The target was coenzyme PQQ synthesis protein D (PqqD) from Synechococcales.

Target sequence: MSFQRLMTSSTKRFKQHHHAVCTELDGEVALFQSKTCDYLVLNETGSAIWKVLKAQPTLPEICKHLQDEYEVAPDECKLSVEAWLEAALEKNVIVVVDD

Starting nanobody, numbered sequentially along the chain: QVQLVESGGGLVQAGGSLRLSCAASRRDLSFNSMAWFRQAPGKEREFVAKISILRGTTTYGDSVKGRFTISRDKGKNTVYLQMDSLKPEDTAVYYCAADDLGLTWNPSDPYIYWGQGTQVTVSS

Modelled complex:
Amino acid sequence: MSFQRLMTSSTKRFKQHHHAVCTELDGEVALFQSKTCDYLVLNETGSAIWKVLKAQPTLPEICKHLQDEYEVAPDECKLSVEAWLEAALEKNVIVVVDD
Amino acid sequence: QVQLVESGGGLVQAGGSLRLSCAASRRDLSFNSMAWFRQAPGKEREFVAKISILRGTTTYGDSVKGRFTISRDKGKNTVYLQMDSLKPEDTAVYYCAADDLGLTWNPSDPYIYWGQGTQVTVSS
């Protein structure tokens, strides 16, 4: 893994893509990306991360939220959040905040 | 990729108990949901139980509620299915399944990783 790419992402902020239309069903978020016409269903954990994105957090801030709520080791949390953010960027449902 | 391996199946008399295990090859499953499904010959695959690995939240199929318990061993990427008060109707191949980081492309079938299955046979 390129640790340098992850280090630069530690200061970047992430937000929900404005074209990602969401709905909630039984505690899980479903997303429709209106520009790509892609559908996604987030599980309980992904839905929790999605909701935190309203605050436009950094990766460390997402990890802190999850560690405050759940028993997860810091390194495991960081790796899993990184993988989640990378996949969500690829699916065009989140974006990096321009600054 | 995620590789799932079930174990603990076998032959048991009605009223008996079995404990199934599902071991995952990857360590980064904290953000996944894992589930048990079963399929009897000539029948459609049936949902049995689901657990959110991070939250520990569980859901059960109606036919097994009160008799089966899904649990996790978070440190070992292993989930279990404790099956009590077994009936001949519980005879099936039992499959372990997992989603992909909670980002699934098919909302009607969120599970993309599947084990090979383990046979459970309940004799009367």
């Amino acid at each position: 893994m390129s640790f340098q790419r992850l280090m630069t992402s530690s200061t970047k902020r992430f937000k929900q893509h404005h074209h990602a239309v969401c709905t909630e069903l039984d505690g899980e978020v479903a997303l429709f990306q209106s520009k790509t016409c892609d559908y996604l269903v987030l599980n309980e954990t992904g839905s929790a991360i999605w909701k935190v994105l309203k605050a436009q957090p950094t990766l460390p801030e997402i990890c802190k939220h999850l560690q405050d709520e759940y028993e997860v080791a810091p390194d495991e949390c960081k790796l899993s959040v990184e993988a989640w953010l990378e996949a969500a960027l690829e699916k065009n449902v989140i974006v990096v905040v321009d600054d | 990729q995620v590789q799932l391996v079930e174990s603990g199946g076998g032959l048991v008399q009605a009223g008996g108990s079995l404990r199934l295990s599902c071991a995952a090859s990857r360590r980064d499953l904290s953000f996944n949901s894992m589930a048990w499904f079963r399929q009897a010959p000539g029948k459609e695959r049936e949902f049995v139980a689901k657990i959110s690995i991070l939250r520990g939240t569980t859901t059960y199929g109606d036919s097994v509620k009160g008799r089966f318990t899904i649990s996790r061993d978070k440190g070992k990427n292993t989930v279990y299915l404790q099956m009590d008060s077994l009936k001949p109707e519980d005879t099936a191949v039992y499959y372990c399944a997992a989603d992909d980081l909670g980002l699934t492309w098919n909302p009607s079938d969120p599970y993309i990783y599947w084990g090979q299955g383990t046979q459970v046979t309940v004799s009367s």

All structures and binding changes described here were computed, not observed in experiments.

## Design 1: F31T/L103S

The starting nanobody was the first parent sequence. Its Phe31 packed against target Thr45, Ile49, Leu66, Ser80 and Val81, and its Leu103 against target Leu42, Trp84 and Ala87. The F31T/L103S variant was predicted to be a weaker binder and was dropped. It could not be placed reliably, perhaps because small polar side chains covered these largely hydrophobic patches poorly.

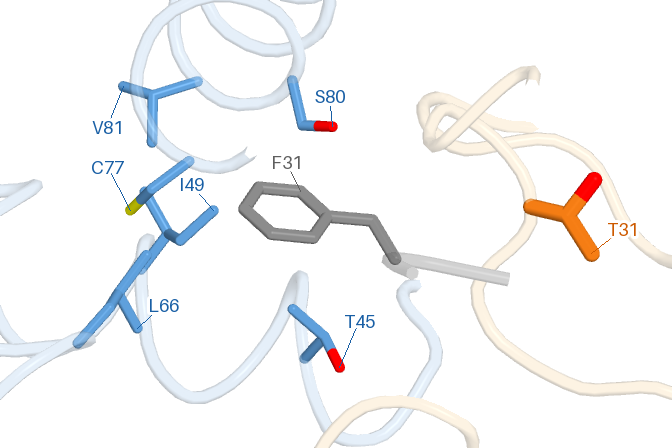
F31T overlaid on the parent's pose near target Ile49, Leu66 and Val81, with the old side chain gray, the new orange and target residues blue. In every panel, a dashed line is a polar contact in that particular model; the description keeps to bonds found in a majority of the models.

## Design 2: R55K/L103M

Binder Arg55, in CDR2, lay against target Glu44 and Tyr70, while Leu103, in CDR3, occupied the Trp84 patch. With R55K/L103M, predicted recognition improved, and this became the parent sequence. Lys55 kept arginine's partners, and Met103 contacted target Leu40, Trp84, Ala87, Ala88 and Lys91. Methionine's flexible reach may have helped, although neither mutation was tested alone.

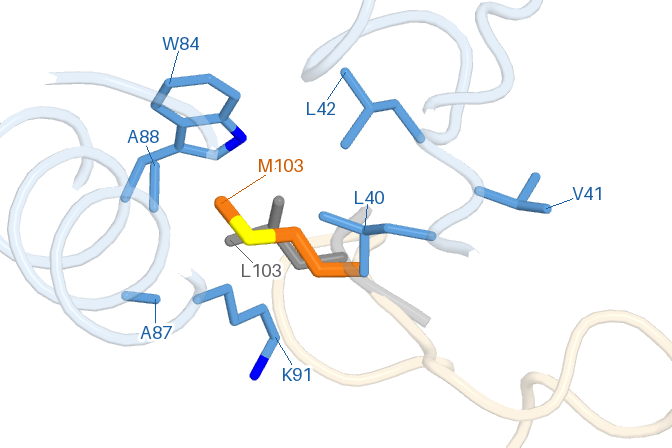
L103M among target Leu40, Trp84, Ala87 and Lys91.

## Design 3: G102A

Binder Gly102 formed a backbone hydrogen bond with target Asn43. After G102A, the nanobody was expected to bind more loosely, so glycine stayed. No dependable pose emerged, suggesting that even a methyl group crowded this close approach or restricted the loop.

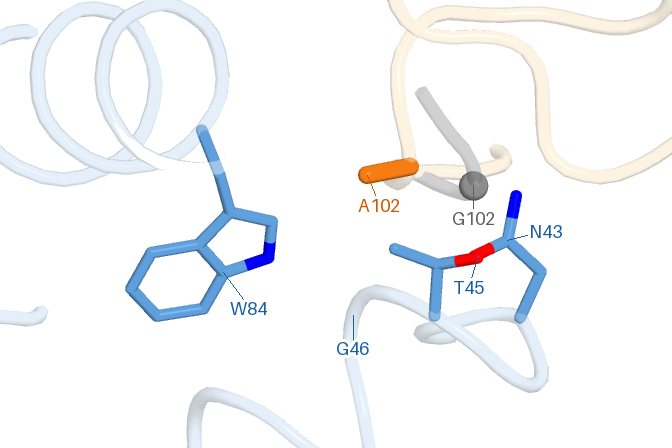
G102A beside target Asn43, Thr45 and Gly46.

## Design 4: L54N

Binder Leu54 rested on target Thr45, Tyr70 and Val72. L54N gave a far poorer predicted binder and was discarded. Its placement was uncertain; asparagine, similar in size but polar, probably suited this nonpolar contact badly.

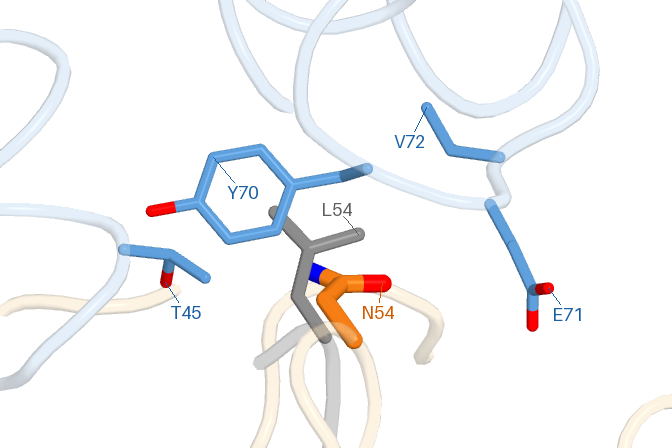
L54N near target Thr45, Tyr70 and Val72.

## Design 5: D28F/K55R

Binder Asp28, in CDR1, only grazed target Ser80, and Lys55 contacted target Glu44 and Tyr70. Compared with the parent sequence, D28F/K55R ranked far lower for predicted binding and was rejected. No reliable complex was obtained. Because the starting nanobody had accommodated Arg55, Phe28 was the likelier cause, though it was not isolated.

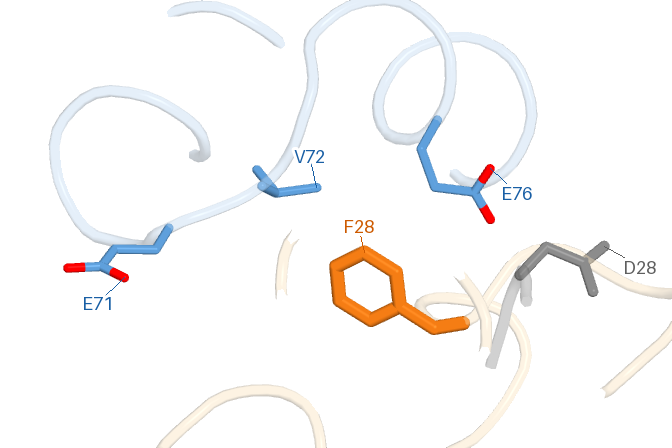
D28F with target Glu71, Val72 and Glu76.

## Design 6: W105R

Binder Trp105 lay across target Asp38, Tyr39, Leu40 and Lys91. W105R made the nanobody stickier toward the target in the prediction and was carried forward. The contacts did not explain this: Arg105 gave up the aromatic packing and sat near the like-charged target Lys91, while binder Thr57 lost its hydrogen bond to target Glu44.

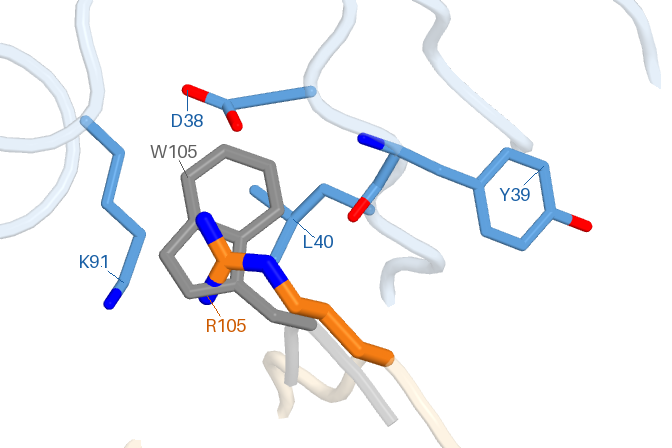
W105R beside target Asp38, Tyr39, Leu40 and Lys91.

## Design 7: T104D

Binder Thr104 was hydrogen-bonded, backbone to backbone, with Val41 in a target strand. The T104D variant was predicted to bind far more weakly than the parent sequence, which was retained. Asp104 formed a salt bridge with target Lys91, but the backbone bond disappeared, as did binder Met103's packing on that lysine. An exposed charge pair apparently could not replace the strand pairing.

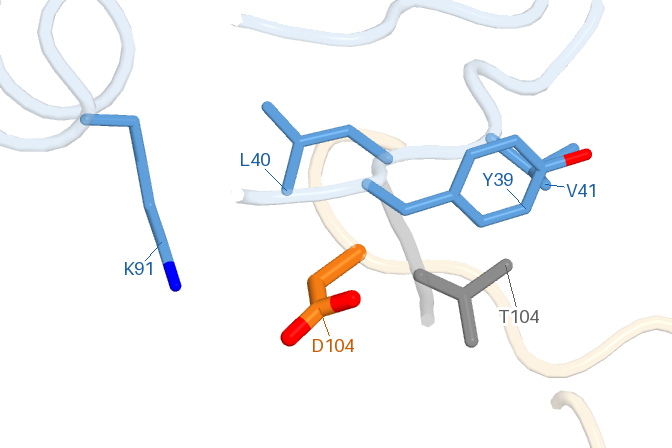
T104D near target Val41 and Lys91.

## Design 8: L54W

Binder Leu54 covered target Thr45, Tyr70 and Val72. With L54W, computed recognition deteriorated, and leucine was kept. Trp54 additionally reached target Leu66, Cys77 and Ser80 and made a backbone bond with Glu71. However, the pose shifted, and binder Phe31 lost target Thr45, Ile49 and Leu66. The large ring seemed to gain contacts at another residue's expense.

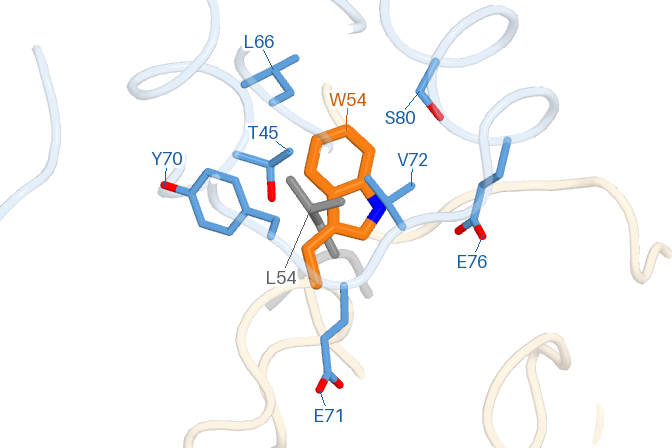
L54W among target Thr45, Leu66, Tyr70 and Val72.

## Design 9: G102L

Binder Gly102 met target Asn43 through its backbone. After G102L, modelled binding was looser, and the parent sequence stood. Leu102 lost that bond and packed on target Leu42, Trp84, Ala87 and Ala88, displacing binder Met103 from Trp84 and Ala87. The added side chain probably competed for a patch that was already filled.

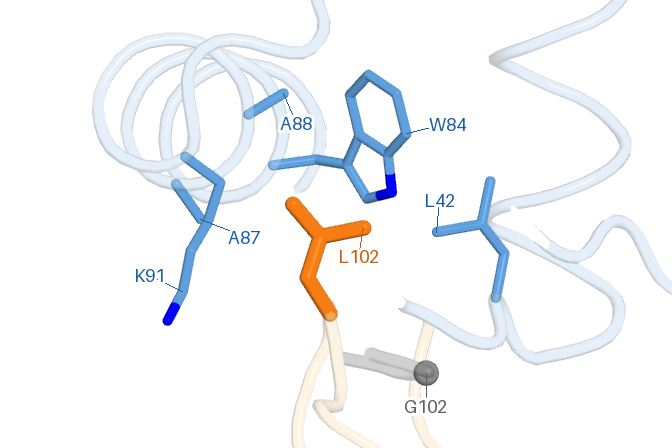
G102L near target Leu42, Trp84 and Ala87, with the parent overlaid on the new pose.

## Design 10: G102R

Arginine next replaced binder Gly102, the backbone partner of target Asn43. G102R was predicted to be a far poorer binder and was set aside. It yielded no trustworthy pose, consistent with little room for a side chain, especially a long, charged one.

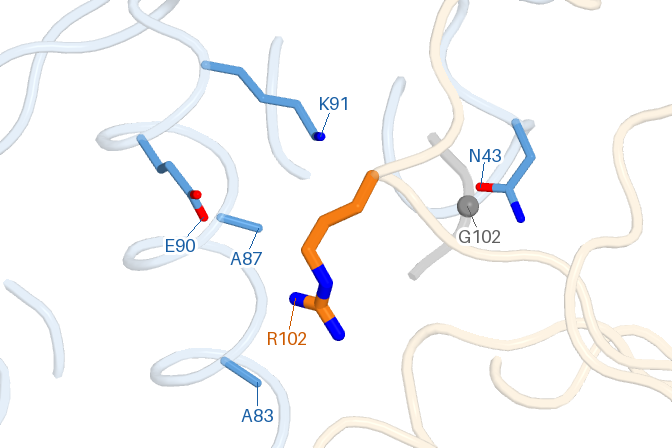
G102R overlaid on the parent's pose near target Asn43, Ala87 and Lys91.

## Design 11: G102M/T104S

Binder Gly102 and Thr104 made the backbone bonds to target Asn43 and Val41, respectively. Against the parent sequence, G102M/T104S ranked far lower for computed binding and was not kept. Both bonds survived, and Met102 packed on target Leu42, Trp84, Ala87 and Ala88, but the pose moved and binder Phe31 lost target Ile49, Val81 and Trp84. Bulk at position 102 may again have been responsible, although a contribution from Ser104 could not be excluded.

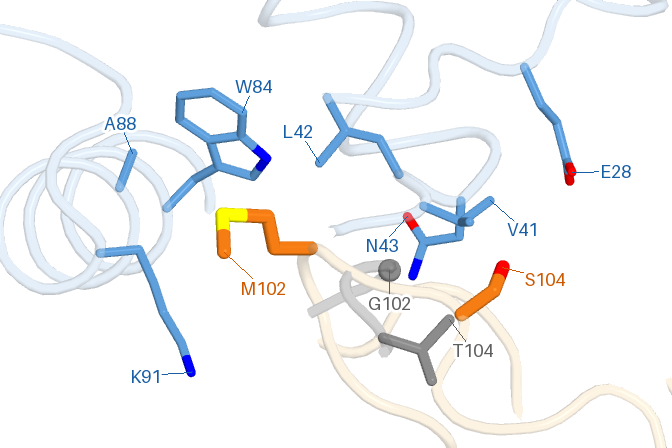
G102M/T104S with target Val41, Asn43 and Trp84.

## Design 12: M103L/R105S

Binder Met103 contacted target Leu40, Leu42, Trp84, Ala87, Ala88 and Lys91, and Arg105 lay near the same lysine. M103L/R105S left the nanobody less sticky in the prediction, so both parent residues remained. Leu103 fell short of Ala88 and Lys91, and Ser105 made only glancing contact. This fitted a preference for methionine's reach, without separating the two mutations.

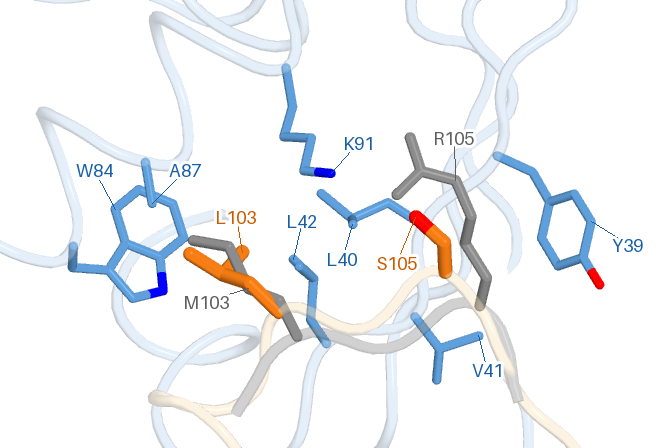
M103L/R105S near target Leu40, Trp84 and Lys91.

## Design 13: D99L

Binder Asp99, in CDR3, only brushed target Asn43 in the parent sequence. The D99L variant was a far weaker predicted binder and was dropped. It had no credible pose, which so marginal a contact did not explain.

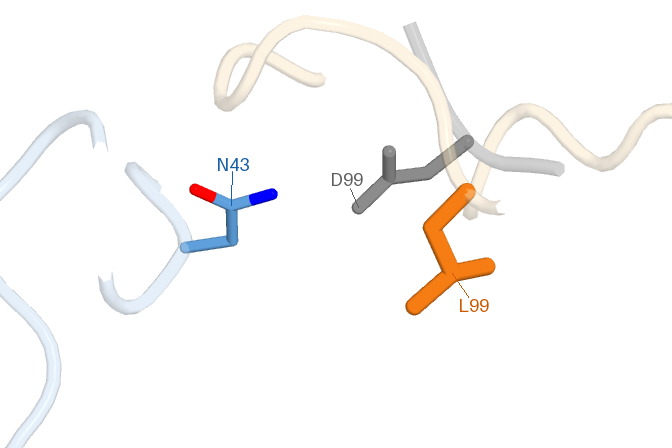
D99L beside target Asn43.

## Design 14: D99H

Binder Asp99, at the fringe of target Asn43, was then changed to histidine. With D99H, predicted recognition deteriorated sharply, and aspartate stayed. Placement was again unreliable, so polarity alone seemed insufficient. Aspartate's charge or compact shape may have supported the CDR3 conformation.

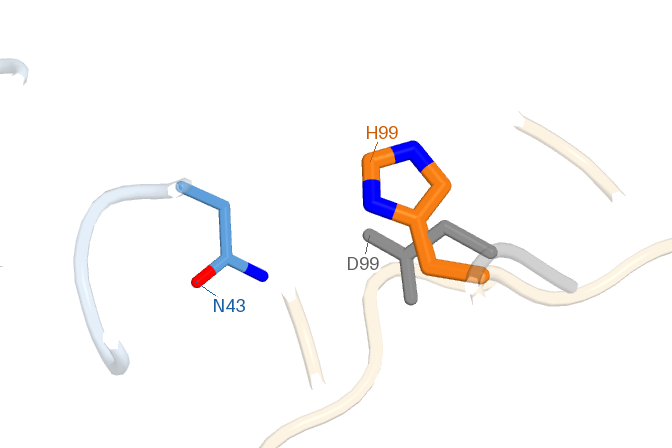
D99H beside target Asn43.

## Design 15: S30D/D99V

Binder Ser30 lightly touched target Val72, Glu76 and Ser80, as Asp99 did target Asn43. After S30D/D99V, binding was expected to be far looser, and the parent sequence was unchanged. No convincing complex formed. Asp30 might have repelled Glu76, but losing Asp99 could have sufficed, given the previous two designs.

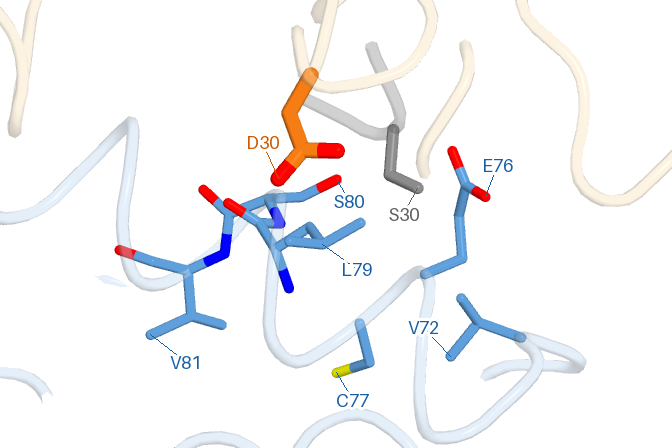
S30D overlaid on the parent's pose near target Val72, Glu76 and Ser80.

## Design 16: L101F

Binder Leu101, in CDR3, packed on target Ala83. L101F gave a better predicted binder than the parent sequence and was adopted. The pose shifted, with Phe101 settling among target Thr45, Ile49, Cys77, Ser80 and Val81, while binder Phe31 relinquished Thr45, Ile49 and Leu66. Binder Asn32 gained contact with target Asn43 and a hydrogen bond to the backbone of Glu44. Unlike Trp54, this ring apparently took over the pocket in a way that suited the surrounding loops.

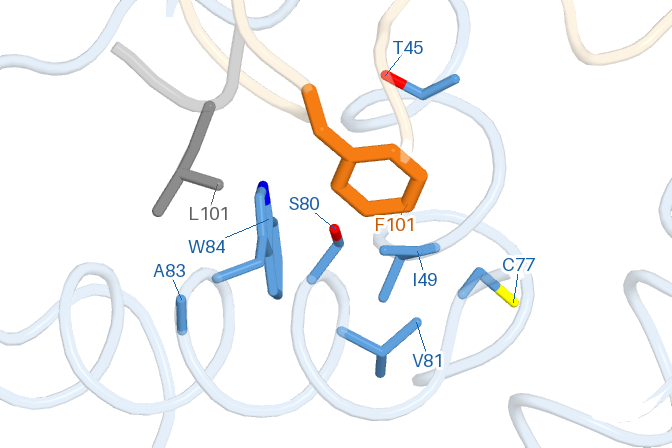
L101F among target Thr45, Ile49, Cys77 and Val81.

## The resulting nanobody

The best design overall carried R55K/L101F/L103M/W105R. It was predicted to bind far better than the starting nanobody, and its interface was modelled with confidence.

Final sequence: QVQLVESGGGLVQAGGSLRLSCAASRRDLSFNSMAWFRQAPGKEREFVAKISILKGTTTYGDSVKGRFTISRDKGKNTVYLQMDSLKPEDTAVYYCAADDFGMTRNPSDPYIYWGQGTQVTVSS

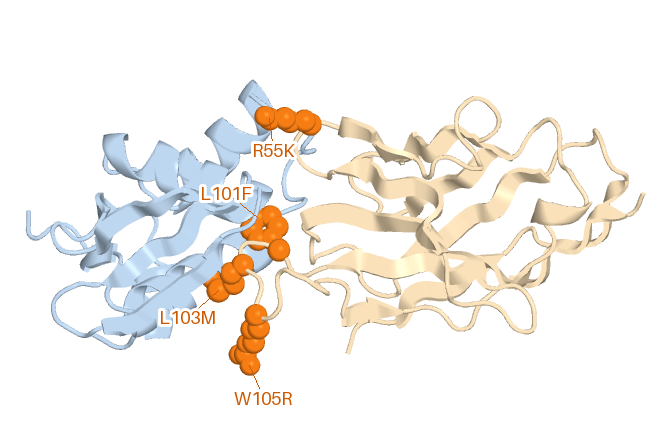
The final complex, with the target pale blue, the binder pale orange and side chains differing from the start as orange spheres.

## What the target favored

The predictions favored an interface centered on binder positions 101 to 104. Phenylalanine at 101 filled the target pocket around Ile49 and Val81, and a flexible hydrophobic residue at 103, here methionine, covered target Leu40, Trp84 and Ala87. Glycine at 102 and threonine at 104 supplied backbone bonds to target Asn43 and Val41. Alongside them, a medium-sized nonpolar residue at 54 suited target Thr45 and Tyr70, with Lys55 also resting on Tyr70. Binder Asn32 and Ser52 added hydrogen bonds around target Glu44, and framework Arg72 paired with target Glu76, although these three positions were never varied. Arginine was preferred to tryptophan at 105, for unclear reasons.

The predictions disfavored every side chain tried at 102, every replacement of Asp99, aspartate at 104, and either asparagine or tryptophan at 54. Extra packing or a new salt bridge generally did not pay when it disturbed the backbone pairing or left a hydrophobic patch less well filled.